Nanobody substitutions against a DUF1214 domain-containing protein

The target was a DUF1214 domain-containing protein from Nitrobacteraceae, possibly one domain of the full protein. Its site comprised several strands, a loop and a helical stretch.

Target sequence: MTKIVFLATAALAWAGPALANAFDDCVLNKMAGVTSDAAAKAIKEACLRKNSVVIDEGDLRGLRIVGGGYGRYGISNTAGFTAEVKNDTGYIVTEITFGIVIADGQPEYFRVDNFLYQEPGVIYTGLPPDPTVSMRIDPGRSHKFQFSVDRPEIDKKKKWNWFIAGAKGIVTR

Starting nanobody (VHH): DVQLQASGGGSVQAGGSLRLSCVASQNISSLYGMGWYRQVPGSQRERVALIARDLTDYAGSVEGRFTISRDNAKNSIYLQMNNLKPEDSAVYYCRADSEGDYWGQGTQVTVSS

The two are predicted to dock like this:
Amino acid sequence: MTKIVFLATAALAWAGPALANAFDDCVLNKMAGVTSDAAAKAIKEACLRKNSVVIDEGDLRGLRIVGGGYGRYGISNTAGFTAEVKNDTGYIVTEITFGIVIADGQPEYFRVDNFLYQEPGVIYTGLPPDPTVSMRIDPGRSHKFQFSVDRPEIDKKKKWNWFIAGAKGIVTR
Amino acid sequence: DVQLQASGGGSVQAGGSLRLSCVASQNISSLYGMGWYRQVPGSQRERVALIARDLTDYAGSVEGRFTISRDNAKNSIYLQMNNLKPEDSAVYYCRADSEGDYWGQGTQVTVSS
């Protein structure tokens, strides 16, 4: 009888929380007694930031620019890039460093950790249910977002290119 | 703190070839990118070639003649320079990008008519 109980407990030990990762563990440990939406949001943001690590070049190849470019966006007509990125890594991606090259110039690097997208002509009301949605790109997802960079040289039709120079994330697999 | 050592410069007649090498003190797979620049006295440094992940890019004046390549196992990048012209004469510098930017000491390339 006791040997059957051991096999059941061993199987239950390995069937721990789904999607076990450092972010989920951090939130679980720090959310006890929290009653404020603002405090809960701050804990989730801190847990994402604290548990992100640099993604090695080998794994970074799974993070790809699949669309976008330079232009104007939002109601303020902000100059910058719209990026569409496919995350085929085993990470929750929390930061991407883009390299931007204009004509024969030196590359410029932009660290992006806010993945907001403003759909043209859409006015957003209310807050998202999960405040970390714009702070991450989950494994297996394509994600479209924008970041502000004003480069009149691109408006004047100078050639340019871009690449993912680096990223940070939280291992899920 | 990345240290870079460039070599392979020298003198050659027009139409000749040279291969430059740049060895980094740390694993180049951890860098944002690397490249070759050149400078003639009295001028600004100009980028000649860039290698970053899958991206390579060349100055228009060298496209089709120069090739940048990378060997991660040797922590090195190379610049193969073919069909050299007198206007290619310059000091060539290797550069690496990460959270900061790092330059190697230059290597002189001289192309005579």
């Amino acid at each position: 009888m006791t040997k059957i109980v051991f096999l059941a407990t061993a199987a239950l030990a390995w069937a721990g929380p789904a999607l076990a990762n450092a972010f989920d563990d951090c939130v679980l440990n720090k959310m006890a007694g929290v009653t404020s939406d603002a405090a809960a949001k701050a804990i989730k943001e801190a847990c994402l930031r604290k548990n992100s690590v640099v993604i090695d070049e080998g794994d970074l190849r799974g993070l790809r620019i699949v669309g976008g470019g330079y232009g104007r966006y939002g109601i303020s007509n902000t100059a910058g890039f719209t990026a569409e990125v496919k995350n085929d890594t085993g990470y929750i991606v929390t930061e991407i460093t883009f390299g931007i090259v204009i004509a024969d110039g030196q590359p410029e690097y932009f660290r992006v950790d806010n993945f907001l997208y403003q759909e043209p002509g859409v006015i957003y009301t209310g807050l998202p249910p999960d405040p970390t949605v714009s702070m991450r790109i989950d494994p297996g997802r394509s994600h479209k977002f924008q970041f502000s960079v004003d480069r009149p040289e691109i408006d004047k039709k100078k050639k340019w290119n871009w690449f993912i120079a680096g990223a940070k994330g939280i291992v899920t697999r | 703190d990345v240290q870079l050592q460039a070599s392979g410069g020298g003198s050659v007649q027009a139409g000749g070839s040279l291969r430059l090498s740049c060895v980094a003190s740390q694993n180049i797979s951890s860098l944002y990118g690397m490249g070759w620049y050149r400078q003639v006295p009295g001028s600004q440094r100009e980028r000649v070639a860039l290698i970053a992940r899958d991206l390579t890019d060349y100055a228009g004046s060298v496209e089709g003649r120069f090739t940048i390549s990378r060997d991660n196992a040797k922590n090195s990048i190379y610049l193969q320079m073919n069909n050299l012209k007198p206007e290619d004469s310059a000091v060539y510098y290797c550069r690496a990008d990460s959270e900061g930017d790092y330059w190697g000491q230059g290597t002189q390339v001289t192309v005579s008519s």

Numbering runs sequentially along each chain, without an antibody scheme. All structures and outcomes here were computed, with no binding measurements behind them.

At the start, binder Y32, A52, L55 and D97 lay against the target's strands. Binder Y37, R47, L50 and R95 met the target's A103 to P107 loop, while binder R53 and R70 formed salt bridges with helical target residue E57. Each design was made from, and compared with, the best so far, called the parent.

1. D57->F replaced a CDR2 aspartate that grazed target V101 and A103. The substitution seemed to help predicted binding greatly, and this design became the parent. The phenylalanine packed against target V101 and N161, probably covering this partly nonpolar strand surface better than a carboxylate, which is costly to remove from water.

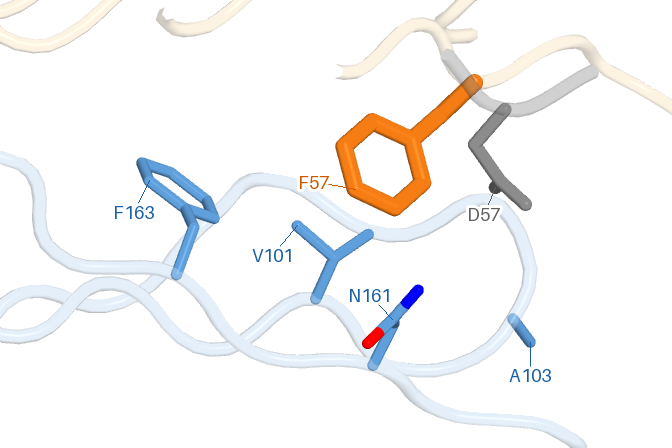
D57->F beside target V101, A103, N161 and F163, with the old side chain gray, the new one orange and target residues blue. The close-ups each come from a single predicted structure, whose polar contacts are dashed; the description keeps to bonds found in a majority of the models.

2. L31->E and L50->G replaced leucines that brushed target A165 and rested on target P107, respectively. With both engineered in, the binder was predicted to be a far looser partner. Neither new residue kept a steady contact, and the pose changed. Losing hydrophobic cover over the proline was a plausible cause, though the added charge may have contributed.

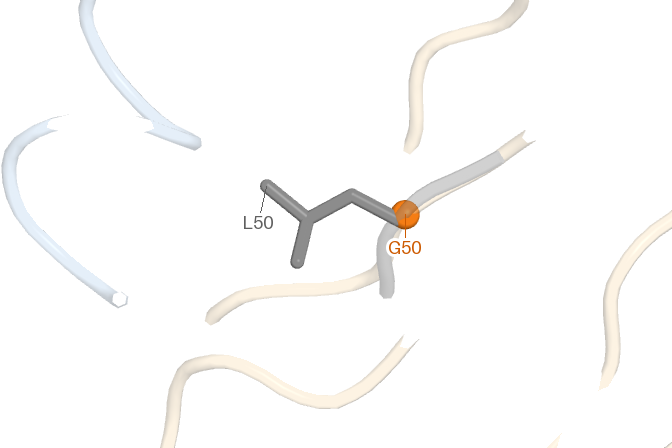
L50->G, with the old binder laid onto the new pose and no target residue close enough to draw.

3. Y32->V changed a CDR1 ring lying on target T97, Y109 and A165, and D97->W changed a CDR3 residue that packed against and hydrogen-bonded to target Y109. With these applied, predicted binding went down sharply. No reliable pose emerged, perhaps because both of the target tyrosine's partners had been altered at once.

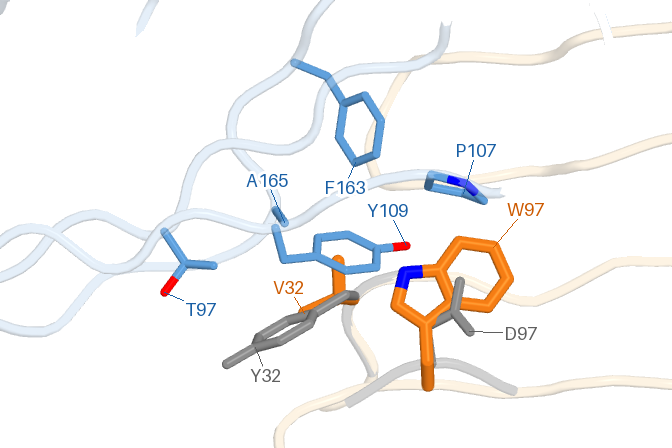
Y32->V and D97->W laid onto the parent's pose, near target T97, P107, Y109, F163 and A165.

4. L31->T and L50->H again replaced the leucines skimming target A165 and covering target P107. Carrying both, the binder was expected to be weaker than the parent. H50 still met the proline and added a hydrogen bond to target Y109, while T31 remained marginal. Binder F57 lost its packing with target N161, suggesting that the more polar histidine fitted this neighborhood less well, although its effect was not isolated.

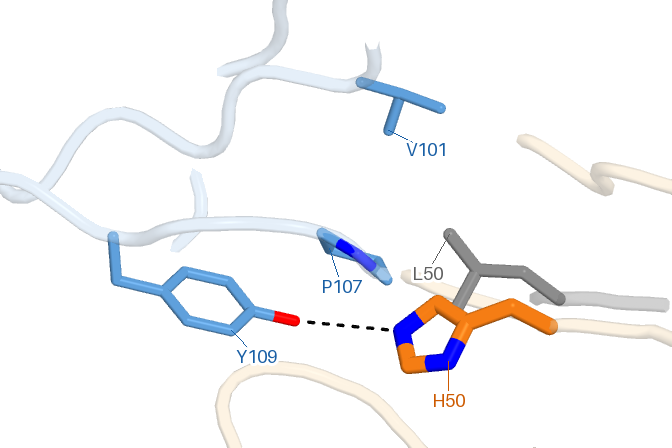
L50->H beside target V101, P107 and Y109.

5. R95->H shortened a CDR3 arginine that only lightly touched target Q106 in the parent. In the modelled complex, this was an affinity-reducing change. Histidine made no lasting contact, probably lacking the reach to meet the glutamine.

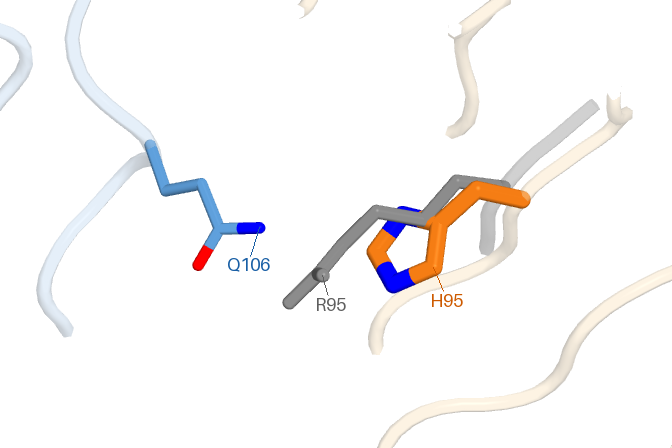
R95->H beside target Q106.

6. S29->H, D54->Y and Y58->R replaced, respectively, a serine against target E57, an aspartate salt-bridged to target R61 and a tyrosine grazing target D104. Per the model, they probably impaired recognition severely. The binder could not be placed with confidence. Bulkier side chains may have crowded the helical stretch, but no single substitution could be blamed.

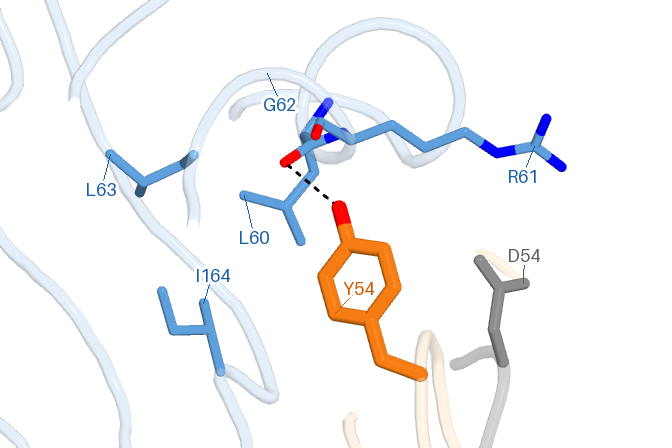
D54->Y near target L60, R61, G62, L63 and I164.

7. Y32->V and D97->F removed the ring on target T97, Y109 and A165 and the carboxylate bonded to target Y109. The pair seemed to hurt predicted binding badly. As in design 3, no dependable pose was found, so a smaller aromatic at binder position 97 offered no rescue alongside V32.

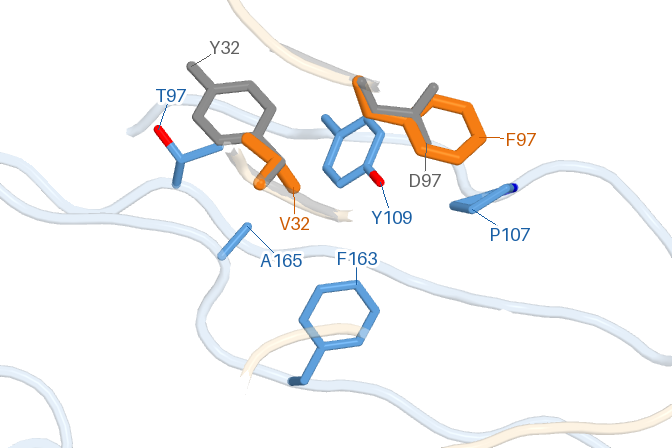
Y32->V and D97->F laid onto the parent's pose, near target T97, P107, Y109, F163 and A165.

8. S29->T and Y32->W enlarged the CDR1 residues on target E57 and on target T97, Y109 and A165, while G100->S altered a noncontacting CDR3 position. With these built in, the binder was a tighter predicted partner and became the parent. T29 and W32 kept the same neighbors, and S100 stayed clear. Binder G60 gained a backbone hydrogen bond to target D104, while binder Y37 and N72 lost contacts with target Q106 and E57, respectively. The broader indole may have covered the strands better, but the credit could not be divided.

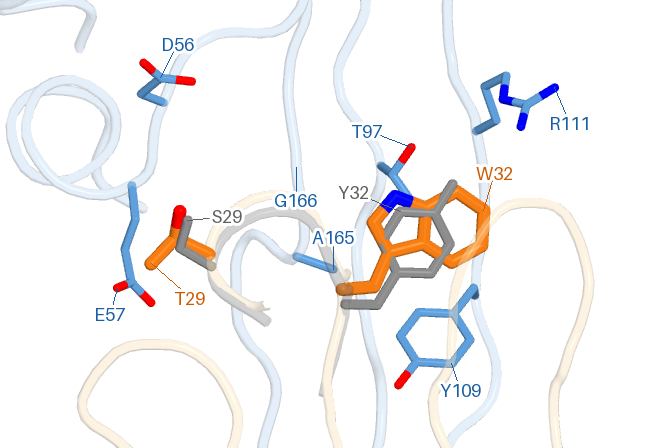
Y32->W and S29->T among target residues including E57, T97, Y109 and A165.

9. G33->A added a methyl group where CDR1 brushed target Y109, and D101->T removed a CDR3 charge with no steady contact. With both applied, predicted binding went up, and they were carried forward. Neither residue gained contacts, but binder R95 recovered a hydrogen bond to target Q106. An indirect effect on loop shape was possible.

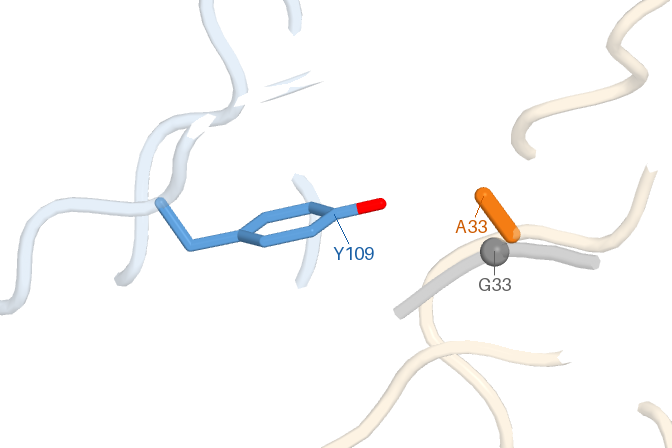
G33->A beside target Y109.

10. D54->S replaced the CDR2 aspartate paired with target R61. Carrying it, the binder was predicted to be about as strong as the parent, which was retained. Serine held no steady contact, suggesting that the salt bridge added little, as is common when water competes for the charges.

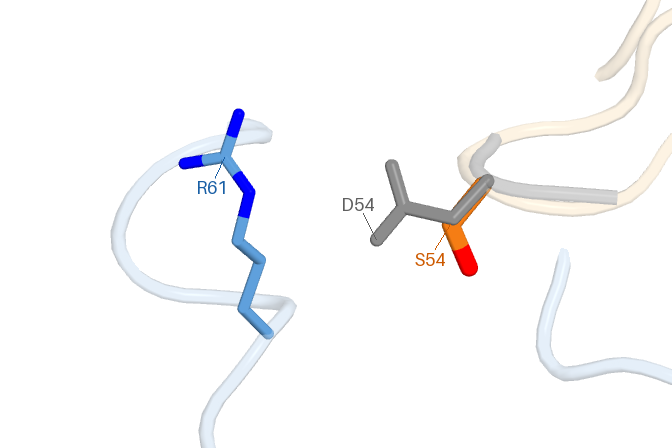
D54->S beside target R61.

11. S30->T, at a noncontacting CDR1 position, accompanied D54->S at the bridge to target R61. In the modelled complex, the pair was roughly affinity-neutral and was not kept. Neither new residue engaged the target. Binder E99 gained a salt bridge to target R111, and binder R70 no longer sat near the like-charged target R61, without evident net benefit.

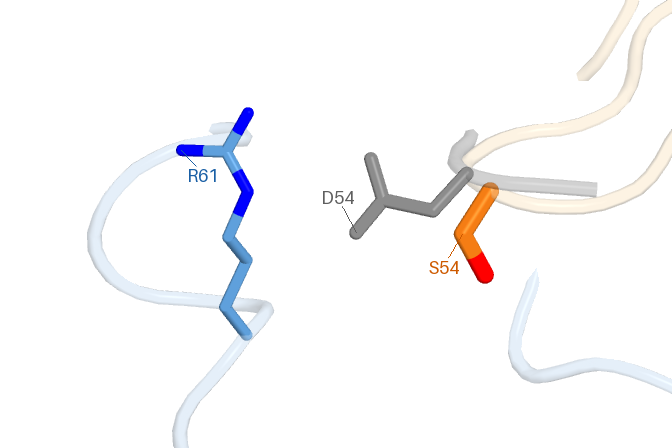
D54->S near target R61.

12. A33->E and A52->L enlarged alanines that grazed target Y109 and packed against target F163, respectively. Per the model, recognition was probably greatly impaired. No trustworthy pose resulted. Both positions may have had little spare room, and glutamate would also have brought a charge toward the aromatic surface.

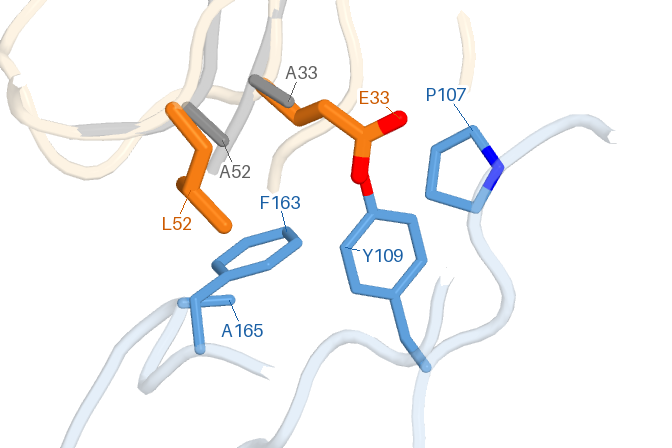
A52->L and A33->E laid onto the parent's pose, near target P107, Y109, F163 and A165.

13. W32->Y restored the original ring over target T97, Y109 and A165, while A52->L enlarged the residue on target F163. Together they seemed to hurt predicted binding greatly. Both retained their partners, so the contacts did not explain the drop. Its recurrence in design 12 and here cast suspicion on leucine, although the smaller ring may also have mattered.

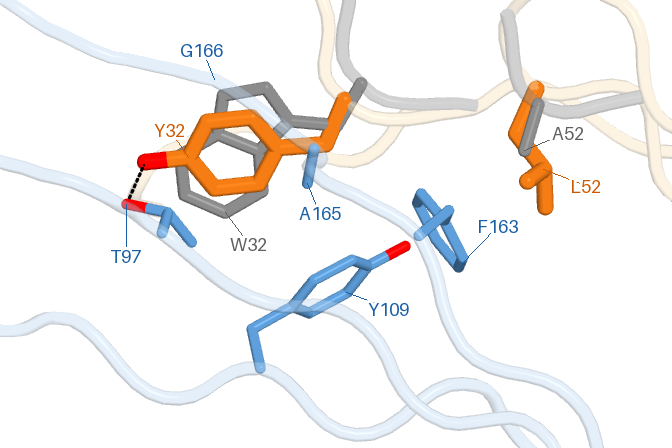
W32->Y and A52->L beside target T97, Y109, F163, A165 and G166.

14. S30->T, T56->I and S98->L changed one residue in each CDR, none in steady contact. With all three introduced, the binder was an essentially unchanged predicted partner, and the parent stood. The new side chains stayed off the target. Extra packing by binder R53 on target F163 and A165, and by binder L55 on target N161, brought no apparent gain.

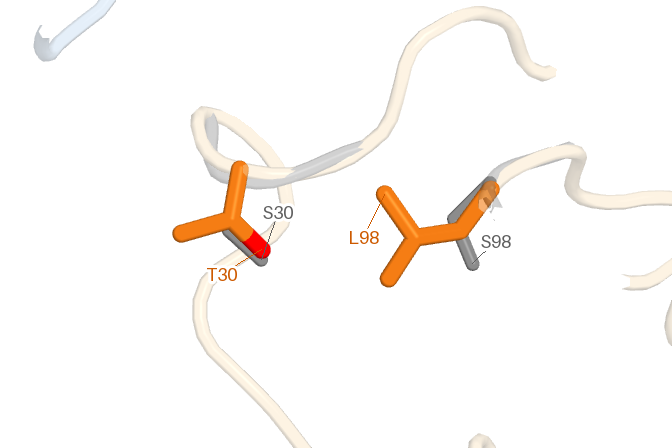
S30->T and S98->L, with no target residue close enough to draw.

15. D97->Y alone replaced the aspartate hydrogen-bonded to target Y109. With it applied, predicted binding fell steeply. Tyrosine lay against target P107 and Y109 but lost the hydrogen bond. Aromatic packing apparently could not replace a compact acceptor, consistent with designs 3 and 7.

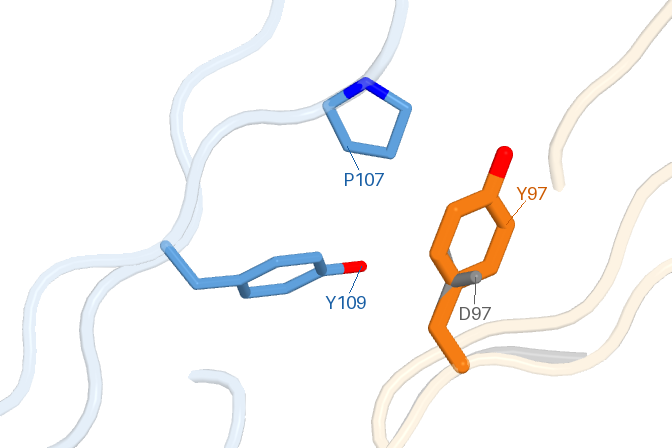
D97->Y beside target P107 and Y109.

16. Y58->N and A59->V changed two CDR2 residues at the fringe of target D104. Carrying them, the binder was predicted to differ little from the parent, which stayed. N58 remained peripheral, V59 packed against target D104, and binder N72 hydrogen-bonded to target E57. Lost packing of binder R47 on target D104 and binder F57 on target V101 may have offset those gains.

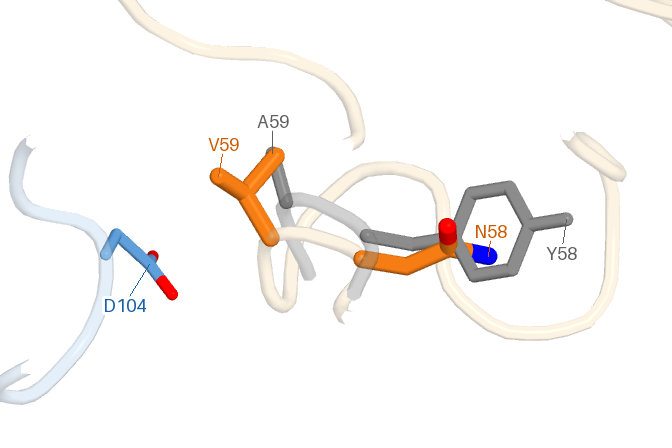
A59->V and Y58->N beside target D104.

17. D54->G and S98->G removed the side chain bridging to target R61 and a noncontacting CDR3 side chain. The combination was computed to be about affinity-neutral and was not adopted. Neither glycine held a contact, again suggesting that this salt bridge was dispensable.

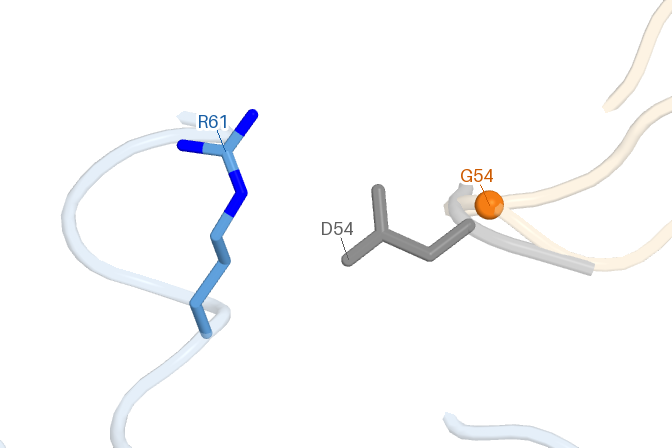
D54->G beside target R61.

18. W32->V shrank the residue covering target T97, Y109 and A165, and L50->W enlarged the one on target P107. Per the model, they probably impaired recognition heavily. No convincing pose was obtained. Lost strand coverage and crowding at the proline were both plausible causes.

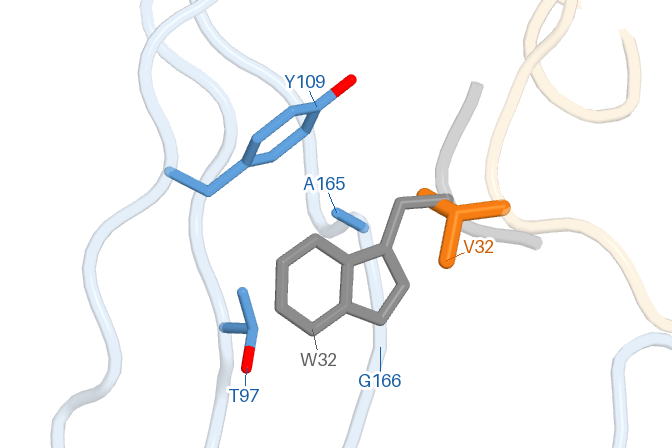
W32->V near target T97, Y109, A165 and G166.

Design 9 was the best overall, carrying S29->T, Y32->W, G33->A, D57->F, G100->S and D101->T. It had a confidently modelled interface and was predicted to bind far better than the start.

Final sequence: DVQLQASGGGSVQAGGSLRLSCVASQNITSLWAMGWYRQVPGSQRERVALIARDLTFYAGSVEGRFTISRDNAKNSIYLQMNNLKPEDSAVYYCRADSESTYWGQGTQVTVSS

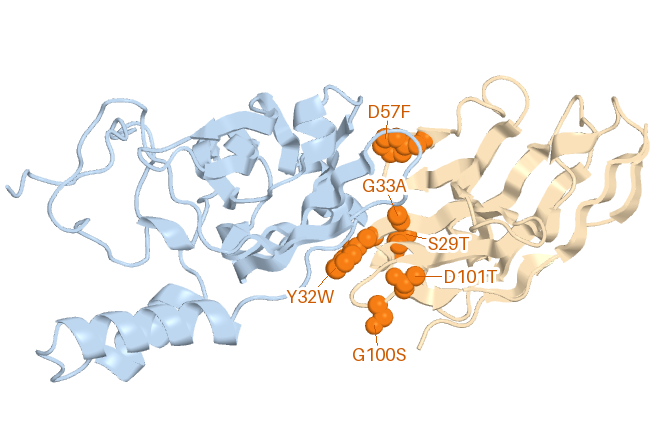
The final complex, with the target pale blue, the binder pale orange and side chains that differ from the start as orange spheres.

The predictions favored aromatic cover of the target's strands: phenylalanine at binder position 57, against target V101 and N161, and a large ring at 32, over target T97, Y109 and A165. They also favored binder D97 as a compact acceptor for target Y109, and the long R95 for reaching target Q106. Single substitutions supported binder F57, R95 and D97. Support for W32, a medium hydrophobic residue at 50 and small residues at 33 and 52 came only from combinations. Binder R47 held the target loop's backbone, and R53 and R70 paired with target E57, but these were never varied.

The predictions tolerated small residues at binder position 54 and the changes tried at 30, 56, 58, 59 and 98. They disfavored aromatics at 97, histidine at 95, and combinations containing valine at 32, leucine at 52, or glycine, histidine or tryptophan at 50.